User: The target is a bacterial Ylxp-like protein: MKILLMKVKLRASWVHSLKEKRMIVKSIVQRLRNKFNISVCEVECQDMHQTIVIGITGICGSSSQMDSTIENIITFIECNTDAEIIDIQAEEDVL

The starting antibody Fv, numbered sequentially along each chain, is: VH: EVQLVQSGAEVKKPGESLKISCQAFGYRITIYIYEWIRQMPGQGLEWIGLIKSWNSKINYNENFKGQATLSADKSSSTAYLQWSSLKASDTAMYFCARLPSEFSDSDQGNYWGQGTMVTVSS VL: DVVMTQTPLSLPVTPGEPASISCTSGQSLVDSDGDTLLHWYLQKPGQSPKLLIYKVSNRESGVPDRFSGSGSGTDFTLKISRVEAEDVGVYFCSQDVNFTVTFGQGTKLEIK

Folding the sequences together gives this model.
Amino acid sequence: MKILLMKVKLRASWVHSLKEKRMIVKSIVQRLRNKFNISVCEVECQDMHQTIVIGITGICGSSSQMDSTIENIITFIECNTDAEIIDIQAEEDVL
Amino acid sequence: EVQLVQSGAEVKKPGESLKISCQAFGYRITIYIYEWIRQMPGQGLEWIGLIKSWNSKINYNENFKGQATLSADKSSSTAYLQWSSLKASDTAMYFCARLPSEFSDSDQGNYWGQGTMVTVSS
Amino acid sequence: DVVMTQTPLSLPVTPGEPASISCTSGQSLVDSDGDTLLHWYLQKPGQSPKLLIYKVSNRESGVPDRFSGSGSGTDFTLKISRVEAEDVGVYFCSQDVNFTVTFGQGTKLEIK
């Protein structure tokens, strides 16, 4: 059994209020939960207007499934928000 | 841990092209940003640019636009630096790297390849 | 590009003595997250550079605590409290604000 650990950092350069930022975060987090069998939330930079850091964890049966899941998550984020992915950290753990 | 392994040293003539590879090995951490740095003999470090492997978008040092081309093959965990029309002044050690992460409390972006020596002489 | 200026460029040190290297940037290195994106590397002879200190003052894993970083805004310092023979090499500061990287010129530390 393999555990996926991801952080994805996004930049929303047009955003100028925390209220607007939080609506974007809520939208992408909920869409990710609906699409994938994962745990996801904003984990850092909660008080920044233009920076979003979401944390993601999930269970995969193989390294091949994990690689596919990571790819699909990245693609989904790019297609479902105007915020730009600026960094990705992904780690595999084994139980 | 993760290791970045570069292709071997090359000797070139002026006007020839160059392609250096950088392959990431390791099963625990995936490299998504590859950075390229060169060091001319006896001199300091020059950043060439970076490539984001998930979308192939590139940030170049303006001084190397038009000369350097970055690419990445995500399926093989390999990044490439290409250099067109080499000059003797392009003689340098070329490094690939993953530099410090922008994430808080994380230092996982600290990996350097062993370097590729490129000698350009007529 | 953000210009990074190191002083001194050459630093001969007696073993056991302290050393200090200055790095000055042409503009603030604070990003939109409030982090200061200033890092220090050591390149030992014949080796690739290795990270010593990230984000001003955070020591990389395995770096001895005789290395310390400080500074803010545009002025930064790397200190070695007691220089050892293994510390010989070239020290570089770097910045990566706005997804571009620049390095200082390097400081060559030698045992005299």
């Amino acid at each position: 059994m393999k555990i996926l650990l991801m952080k994805v950092k996004l930049r929303a350069s047009w955003v100028h209020s925390l209220k607007e930022k939080r609506m974007i975060v809520k939208s992408i987090v909920q869409r990710l939960r609906n699409k994938f069998n994962i745990s996801v939330c904003e984990v850092e930079c909660q008080d920044m207007h233009q920076t979003i850091v979401i944390g993601i964890t999930g269970i995969c049966g193989s390294s091949s499934q994990m690689d596919s899941t990571i790819e699909n998550i990245i693609t989904f984020i790019e297609c479902n928000t105007d915020a730009e992915i600026i960094d990705i950290q992904a780690e595999e753990d084994v139980l | 841990e993760v290791q970045l392994v570069q292709s071997g040293a090359e000797v070139k003539k002026p006007g020839e092209s160059l392609k250096i590879s950088c392959q990431a090995f390791g099963y625990r951490i995936t490299i998504y940003i590859y950075e390229w740095i060169r060091q001319m003999p006896g001199q300091g470090l020059e950043w060439i640019g970076l490539i984001k492997s998930w979308n192939s978008k590139i940030n170049y040092n303006e001084n190397f636009k038009g000369q350097a081309t970055l690419s990445a093959d995500k399926s093989s965990s390999t990044a490439y630096l290409q250099w067109s029309s080499l000059k003797a002044s392009d003689t340098a050690m070329y490094f690939c790297a993953r530099l410090p992460s922008e994430f808080s409390d994380s230092d996982q972006g600290n990996y350097w390849g062993q370097g590729t020596m490129v000698t350009v002489s007529s | 590009d953000v210009v990074m200026t190191q002083t001194p460029l050459s630093l001969p040190v007696t073993p056991g003595e302290p050393a200090s290297i200055s790095c000055t940037s042409g503009q603030s290195l604070v990003d939109s997250d409030g982090d200061t994106l200033l890092h220090w590397y050591l390149q030992k002879p014949g080796q690739s550079p290795k990270l010593l200190i990230y984000k001003v003052s955070n020591r990389e894993s395995g770096v001895p605590d005789r290395f310390s970083g400080s500074g803010s805004g545009t002025d930064f310092t790397l200190k070695i409290s007691r220089v050892e023979a293994e510390d010989v090499g070239v020290y570089f500061c770097s910045q990566d604000v706005n997804f571009t990287v620049t390095f200082g010129q390097g400081t060559k530390l030698e045992i005299k």

Every structure and binding effect discussed here is a prediction; none has been measured.

What does heavy-chain Ser101→Glu + Ser104→Asp do in round one?

Model: Predicted binding is much weaker. In CDR-H3, Glu101 lands beside target Asp87, while Asp104 gains a salt bridge to target Lys7 but sits against Glu44, formerly a hydrogen-bond partner. Repulsion between acids probably outweighs the new bridge, so the starting design remains the incumbent.

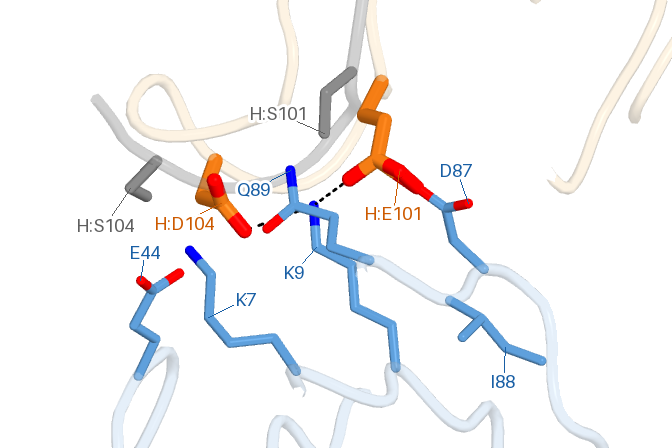
Heavy-chain Ser101→Glu + Ser104→Asp near target Lys7, Glu44 and Asp87, with old side chains gray, new ones orange and target residues blue. Only one of the repeated predictions is pictured each time, with dashes for its possible hydrogen bonds; the description keeps to bonds found in a majority of the models.

User: What about heavy-chain Phe103→Leu + light-chain Phe99→Ile?

Model: The pair is predicted to be deleterious. Heavy-chain Phe103 rests across the target's strands, touching Lys7, Val8, Lys9, Val53, Asp87, Ile88 and Gln89. The smaller leucine misses both valines, and light-chain Ile99 loses target Ile86. Reduced hydrophobic contact is the likely cost.

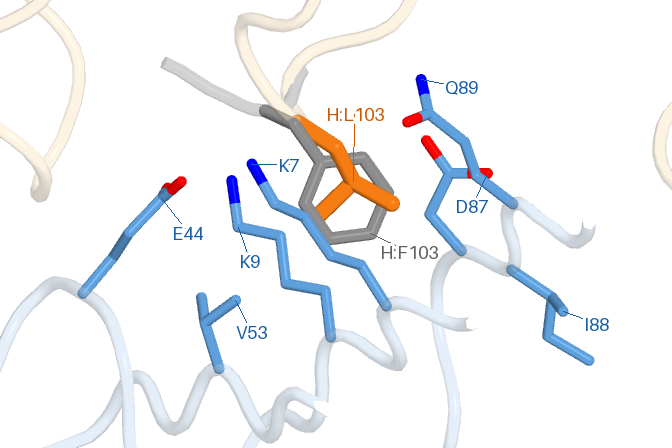
Heavy-chain Phe103→Leu with target Lys7, Lys9, Val53 and Ile88.

User: And heavy-chain Arg98→Asn + Phe103→Tyr?

Model: Predicted binding is weaker. Short, neutral Asn98 gives up the salt bridge to target Asp87. Tyr103 touches only target Ile86 and Asp87, perhaps because its hydroxyl fits poorly where phenylalanine sits.

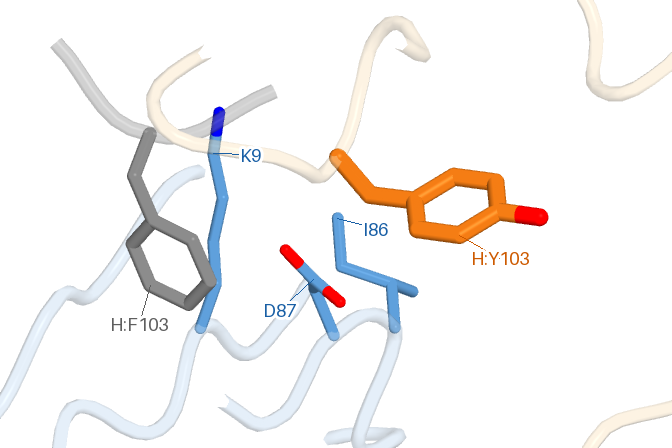
Heavy-chain Phe103→Tyr by target Lys9, Ile86 and Asp87, with the old binder overlaid on the new pose.

User: How does light-chain Asp33→Tyr + Phe99→Leu fare?

Model: It is predicted to be strongly deleterious. In CDR-L1, Tyr33 keeps the hydrogen bond to target Thr51 and reaches Met48, but loses Cys45 and the salt bridge to Lys9. In CDR-L3, Leu99 lets go of target Ile86. Either change could be responsible.

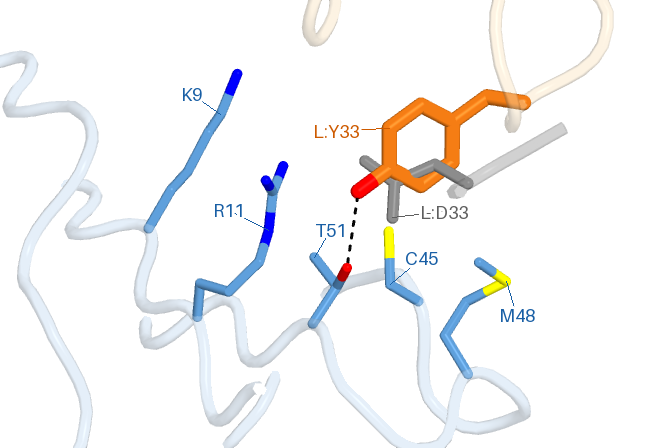
Light-chain Asp33→Tyr with target Lys9, Cys45, Met48 and Thr51.

User: What happens with heavy-chain Phe103→Tyr + Ser104→Met?

Model: Predicted binding is far weaker. Tyr103 again leaves most of the phenylalanine's site. Met104 takes over target Lys7, Val8, Lys9 and Gln89 but loses the hydrogen bond to Glu44, and this rearrangement apparently cannot replace the original fit.

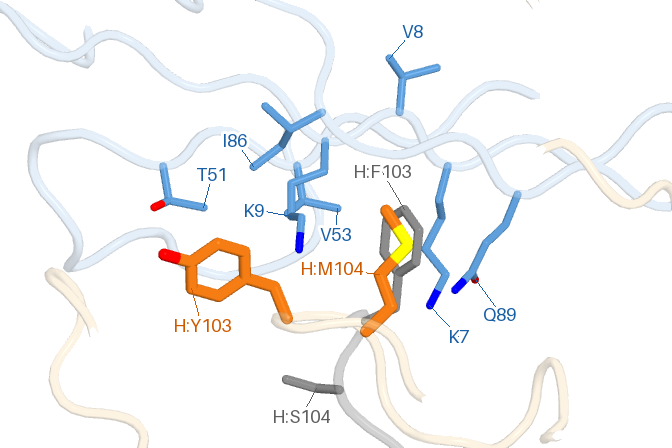
Heavy-chain Phe103→Tyr + Ser104→Met with target Lys7, Val8, Lys9 and Ile86.

User: And heavy-chain Tyr32→Leu + Glu102→Asp?

Model: These are predicted to be neutral, so the incumbent stays. Leu32 in CDR-H1 keeps target Ile88 but loses Ile74 and Ala90. Asp102 preserves the salt bridge to target Lys9 and adds a backbone hydrogen bond to Asp87, though the two acids now sit close. Gains and losses may cancel.

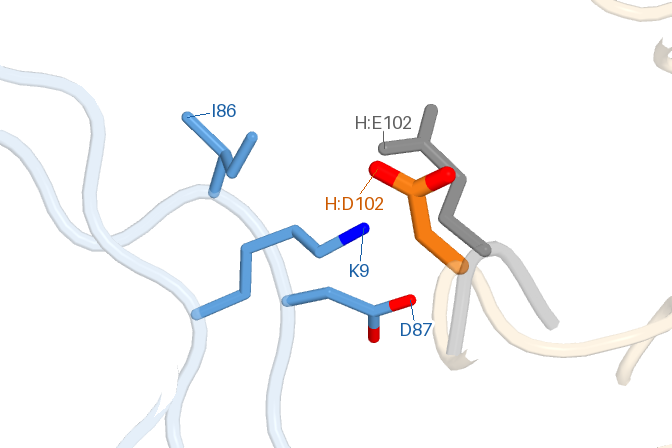
Heavy-chain Glu102→Asp with target Lys9, Ile86 and Asp87.

User: What does heavy-chain Glu102→Arg + light-chain Asp31→Glu do?

Model: Predicted binding is stronger, making this the new incumbent. Heavy-chain Arg102 gives up the salt bridge to target Lys9, but lies against Asp87 and forms backbone hydrogen bonds with both. Light-chain Glu31, longer than the unengaged aspartate, forms a salt bridge with target Arg11. Heavy-chain Ser101 also gains a hydrogen bond to target Asp87, and heavy-chain Ile31 meets target Ile88, although backbone bonds to Ala90 and Glu92 disappear. Better charge matching plausibly helps, but neither substitution can be credited alone.

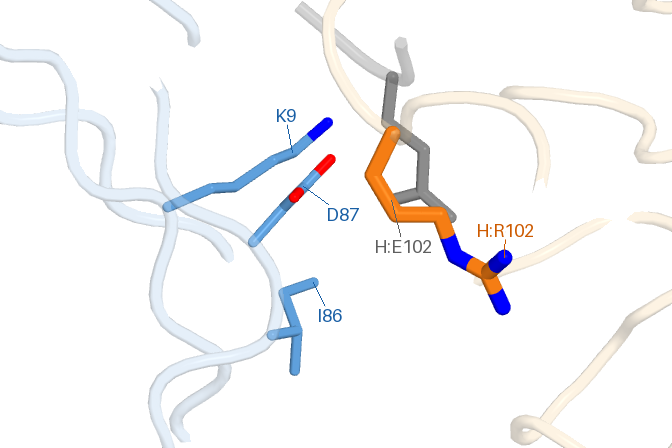
Heavy-chain Glu102→Arg with target Lys9, Ile86 and Asp87.

User: On that incumbent, what about heavy-chain Arg28→Asn + Asn55→Asp?

Model: They are predicted to be deleterious. Asn28 gains a backbone hydrogen bond to target Glu92, which arginine only grazes. In CDR-H2, however, Asp55 turns a hydrogen bond with target Glu78 into a meeting of like charges, a plausible penalty.

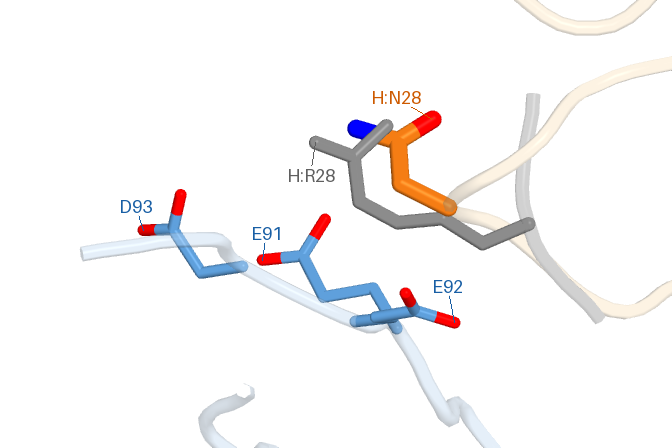
Heavy-chain Arg28→Asn with target Glu91, Glu92 and Asp93.

User: And heavy-chain Ile29→Tyr + Asp105→Ala?

Model: Predicted binding is weaker. Position 29 trades hydrophobic target Ile70 for Glu91. Ala105 makes backbone hydrogen bonds with target Lys7 and Glu44 but loses the salt bridge to Lys7. Both exchanges may be unfavorable.

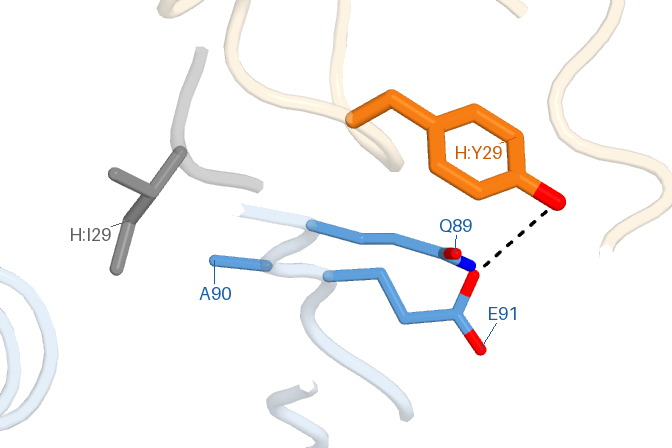
Heavy-chain Ile29→Tyr by target Gln89, Ala90 and Glu91, with the old binder overlaid on the new pose.

User: How does heavy-chain Ile31→Met + Phe103→His compare?

Model: The combination is predicted to be highly deleterious. Met31 loses target Ile88, and His103 touches only target Lys9 and Ile86, suggesting that a polar ring suits this site poorly. Neighboring heavy-chain Arg102 also loses its backbone hydrogen bonds.

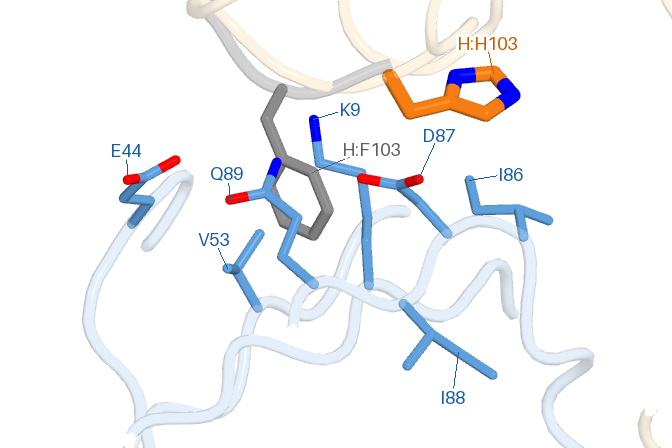
Heavy-chain Phe103→His with target Lys9, Val53, Ile86 and Ile88.

User: What about heavy-chain Arg28→Lys + Asn55→Lys?

Model: Predicted binding is much weaker, which the new contacts do not explain: Lys28 makes a backbone hydrogen bond to target Glu92, and Lys55 a salt bridge to Glu78. The cost may lie elsewhere, as heavy-chain Ile31, Trp54 and Ser101 lose target Ile88, Ile86 and Asp87, respectively.

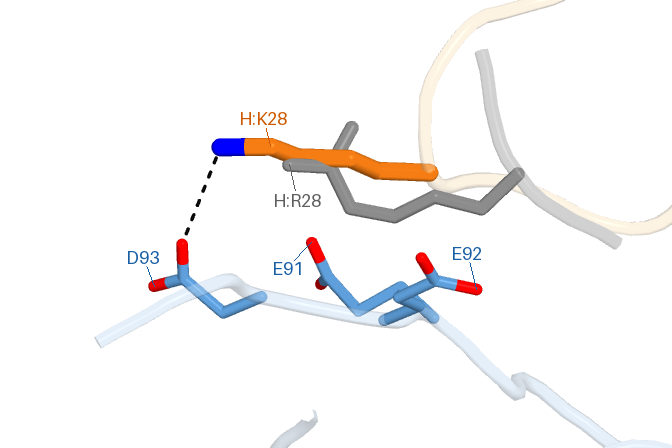
Heavy-chain Arg28→Lys with target Glu91, Glu92 and Asp93.

User: And heavy-chain Lys52→Glu + light-chain Phe99→Tyr?

Model: This is predicted to be strongly deleterious. Light-chain Tyr99 keeps target Ile86 and adds a hydrogen bond to Arg11. Heavy-chain Glu52 loses the salt bridge to target Glu84 and only brushes Ile85 and Ile86. An acid may be unwelcome near this acidic, partly hydrophobic stretch.

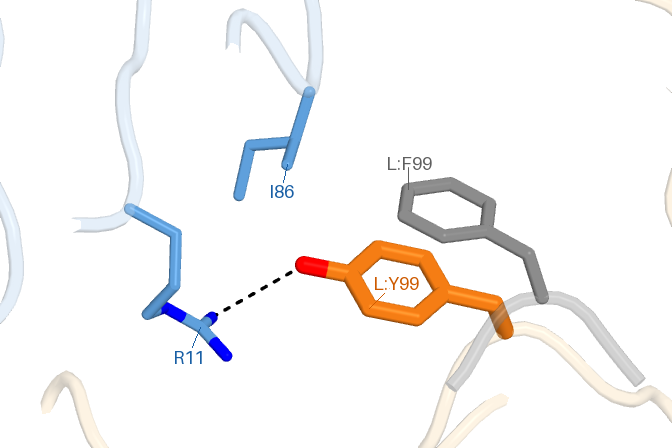
Light-chain Phe99→Tyr with target Arg11 and Ile86.

User: What comes of heavy-chain Trp54→Val + Phe103→Leu?

Model: Predicted binding is far weaker, and the pose shifts. Trp54 covers target Ile74 and the strand from Ile85 to Ile88, whereas valine reaches only Ile74. Leu103 loses target Val8, Val53 and Asp87. Shrinking both aromatics probably removes the antibody's main anchors.

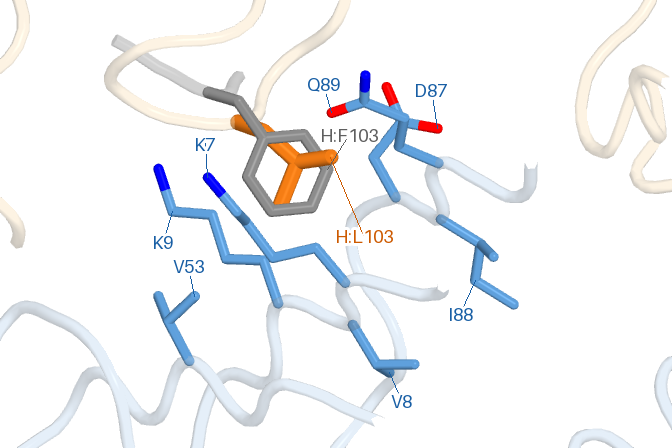
Heavy-chain Phe103→Leu with target Val8, Val53, Asp87 and Ile88.

User: And heavy-chain Phe103→Met + Asp105→Glu?

Model: The effect is predicted to be neutral, and the incumbent stands. Met103 retains all the phenylalanine's partners except target Val53, suggesting that a long, flexible hydrophobe can fill in. Glu105 keeps the salt bridge to target Lys7 and adds a backbone hydrogen bond to Gln89, but approaches acidic Glu44.

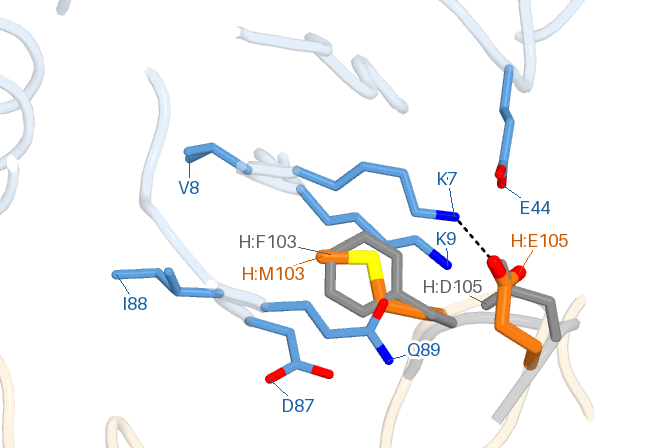
Heavy-chain Phe103→Met + Asp105→Glu with target Lys7, Val8, Glu44 and Gln89.

User: How about heavy-chain Ile31→Phe + light-chain Phe99→Ile?

Model: Predicted binding is much weaker. Light-chain Ile99 still touches target Ile86 this time, but heavy-chain Phe31, like methionine earlier, loses target Ile88. Isoleucine's compact shape may fit better there. Heavy-chain Trp54 also slips off target Ile86.

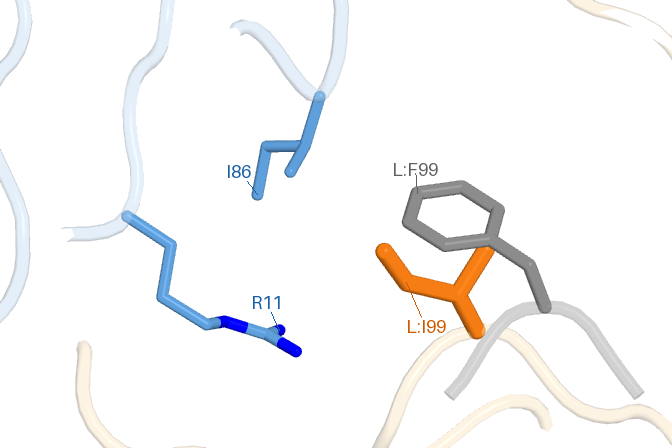
Light-chain Phe99→Ile with target Arg11 and Ile86.

User: What does heavy-chain Ser101→Leu + Phe103→Val do?

Model: It is predicted to be very deleterious. Leu101 leans against target Asp87 and Ile88 but loses serine's hydrogen bond to Asp87. Val103, probably too short, makes no lasting target contact, and heavy-chain Trp54 loses target Ile85 and Ile86.

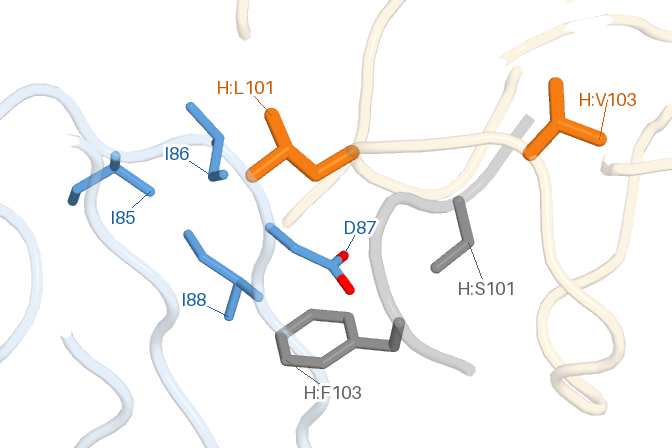
Heavy-chain Ser101→Leu + Phe103→Val by target Ile86, Asp87 and Ile88, with the old binder overlaid on the new pose.

User: And heavy-chain Lys52→Phe + Ile58→Thr?

Model: The pair is predicted to be beneficial and becomes the incumbent. The contacts do not show why: Phe52 gives up the salt bridge to target Glu84 and only skims Ile85 and Ile86, while position 58 has no stable target contact before or after. Evidently that bridge is dispensable, so its loss alone probably does not explain the Glu52 round.

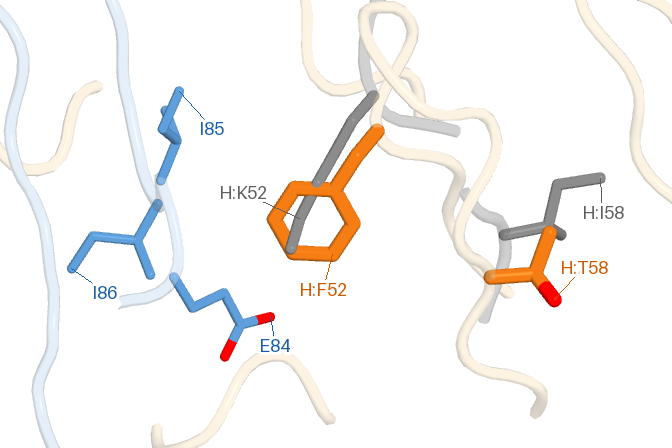
Heavy-chain Lys52→Phe + Ile58→Thr with target Glu84, Ile85 and Ile86.

User: Which design is best overall, and what does this target want?

Model: The best carries heavy-chain Lys52→Phe + Ile58→Thr + Glu102→Arg and light-chain Asp31→Glu. Its predicted binding is much stronger than the starting design's, with a confidently modelled interface: VH: EVQLVQSGAEVKKPGESLKISCQAFGYRITIYIYEWIRQMPGQGLEWIGLIFSWNSKTNYNENFKGQATLSADKSSSTAYLQWSSLKASDTAMYFCARLPSRFSDSDQGNYWGQGTMVTVSS VL: DVVMTQTPLSLPVTPGEPASISCTSGQSLVESDGDTLLHWYLQKPGQSPKLLIYKVSNRESGVPDRFSGSGSGTDFTLKISRVEAEDVGVYFCSQDVNFTVTFGQGTKLEIK

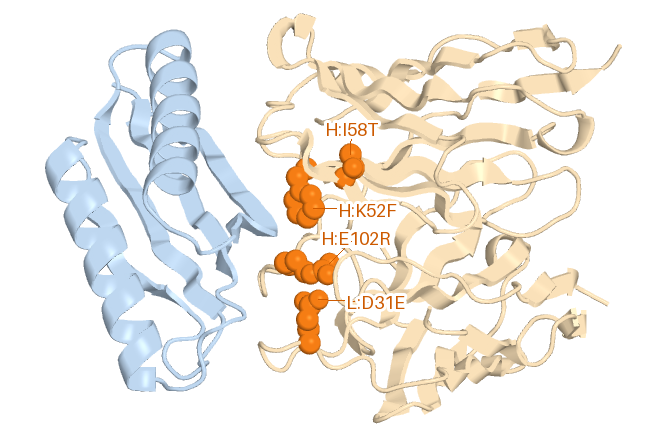
The final complex, with the target pale blue, the binder pale orange and side chains that differ from the start as orange spheres.

Substitutions come in pairs, so preferences at single positions are inferences. The predictions favor large hydrophobic anchors against the target's strands: heavy-chain Trp54 over target Ile74 and Ile85 to Ile88, and heavy-chain Phe103, or possibly methionine, between target Lys7 to Lys9 and Asp87 to Gln89. Heavy-chain Ile31 and light-chain Phe99 add contact with target Ile88 and Ile86, respectively.

Around these, they favor matched polar partners: heavy-chain Ser101 and Arg102 at target Asp87, small heavy-chain Ser104 at target Glu44, and neutral heavy-chain Asn55 at target Glu78. Acids suit heavy-chain 105 and light-chain 33, facing target Lys7 and Lys9. Heavy-chain Arg28 and Lys74 supply positive charge, the former to target Asp67 and Glu92, the latter to Glu71. The light-chain Glu31 bridge to target Arg11 is less certain, since it does not persist in the final model.

The predictions disfavor shrinking the anchors, polar rings at heavy-chain 103, and acids at heavy-chain 52, 55, 101 or 104. They also caution against gaining a salt bridge at the expense of the surrounding fit.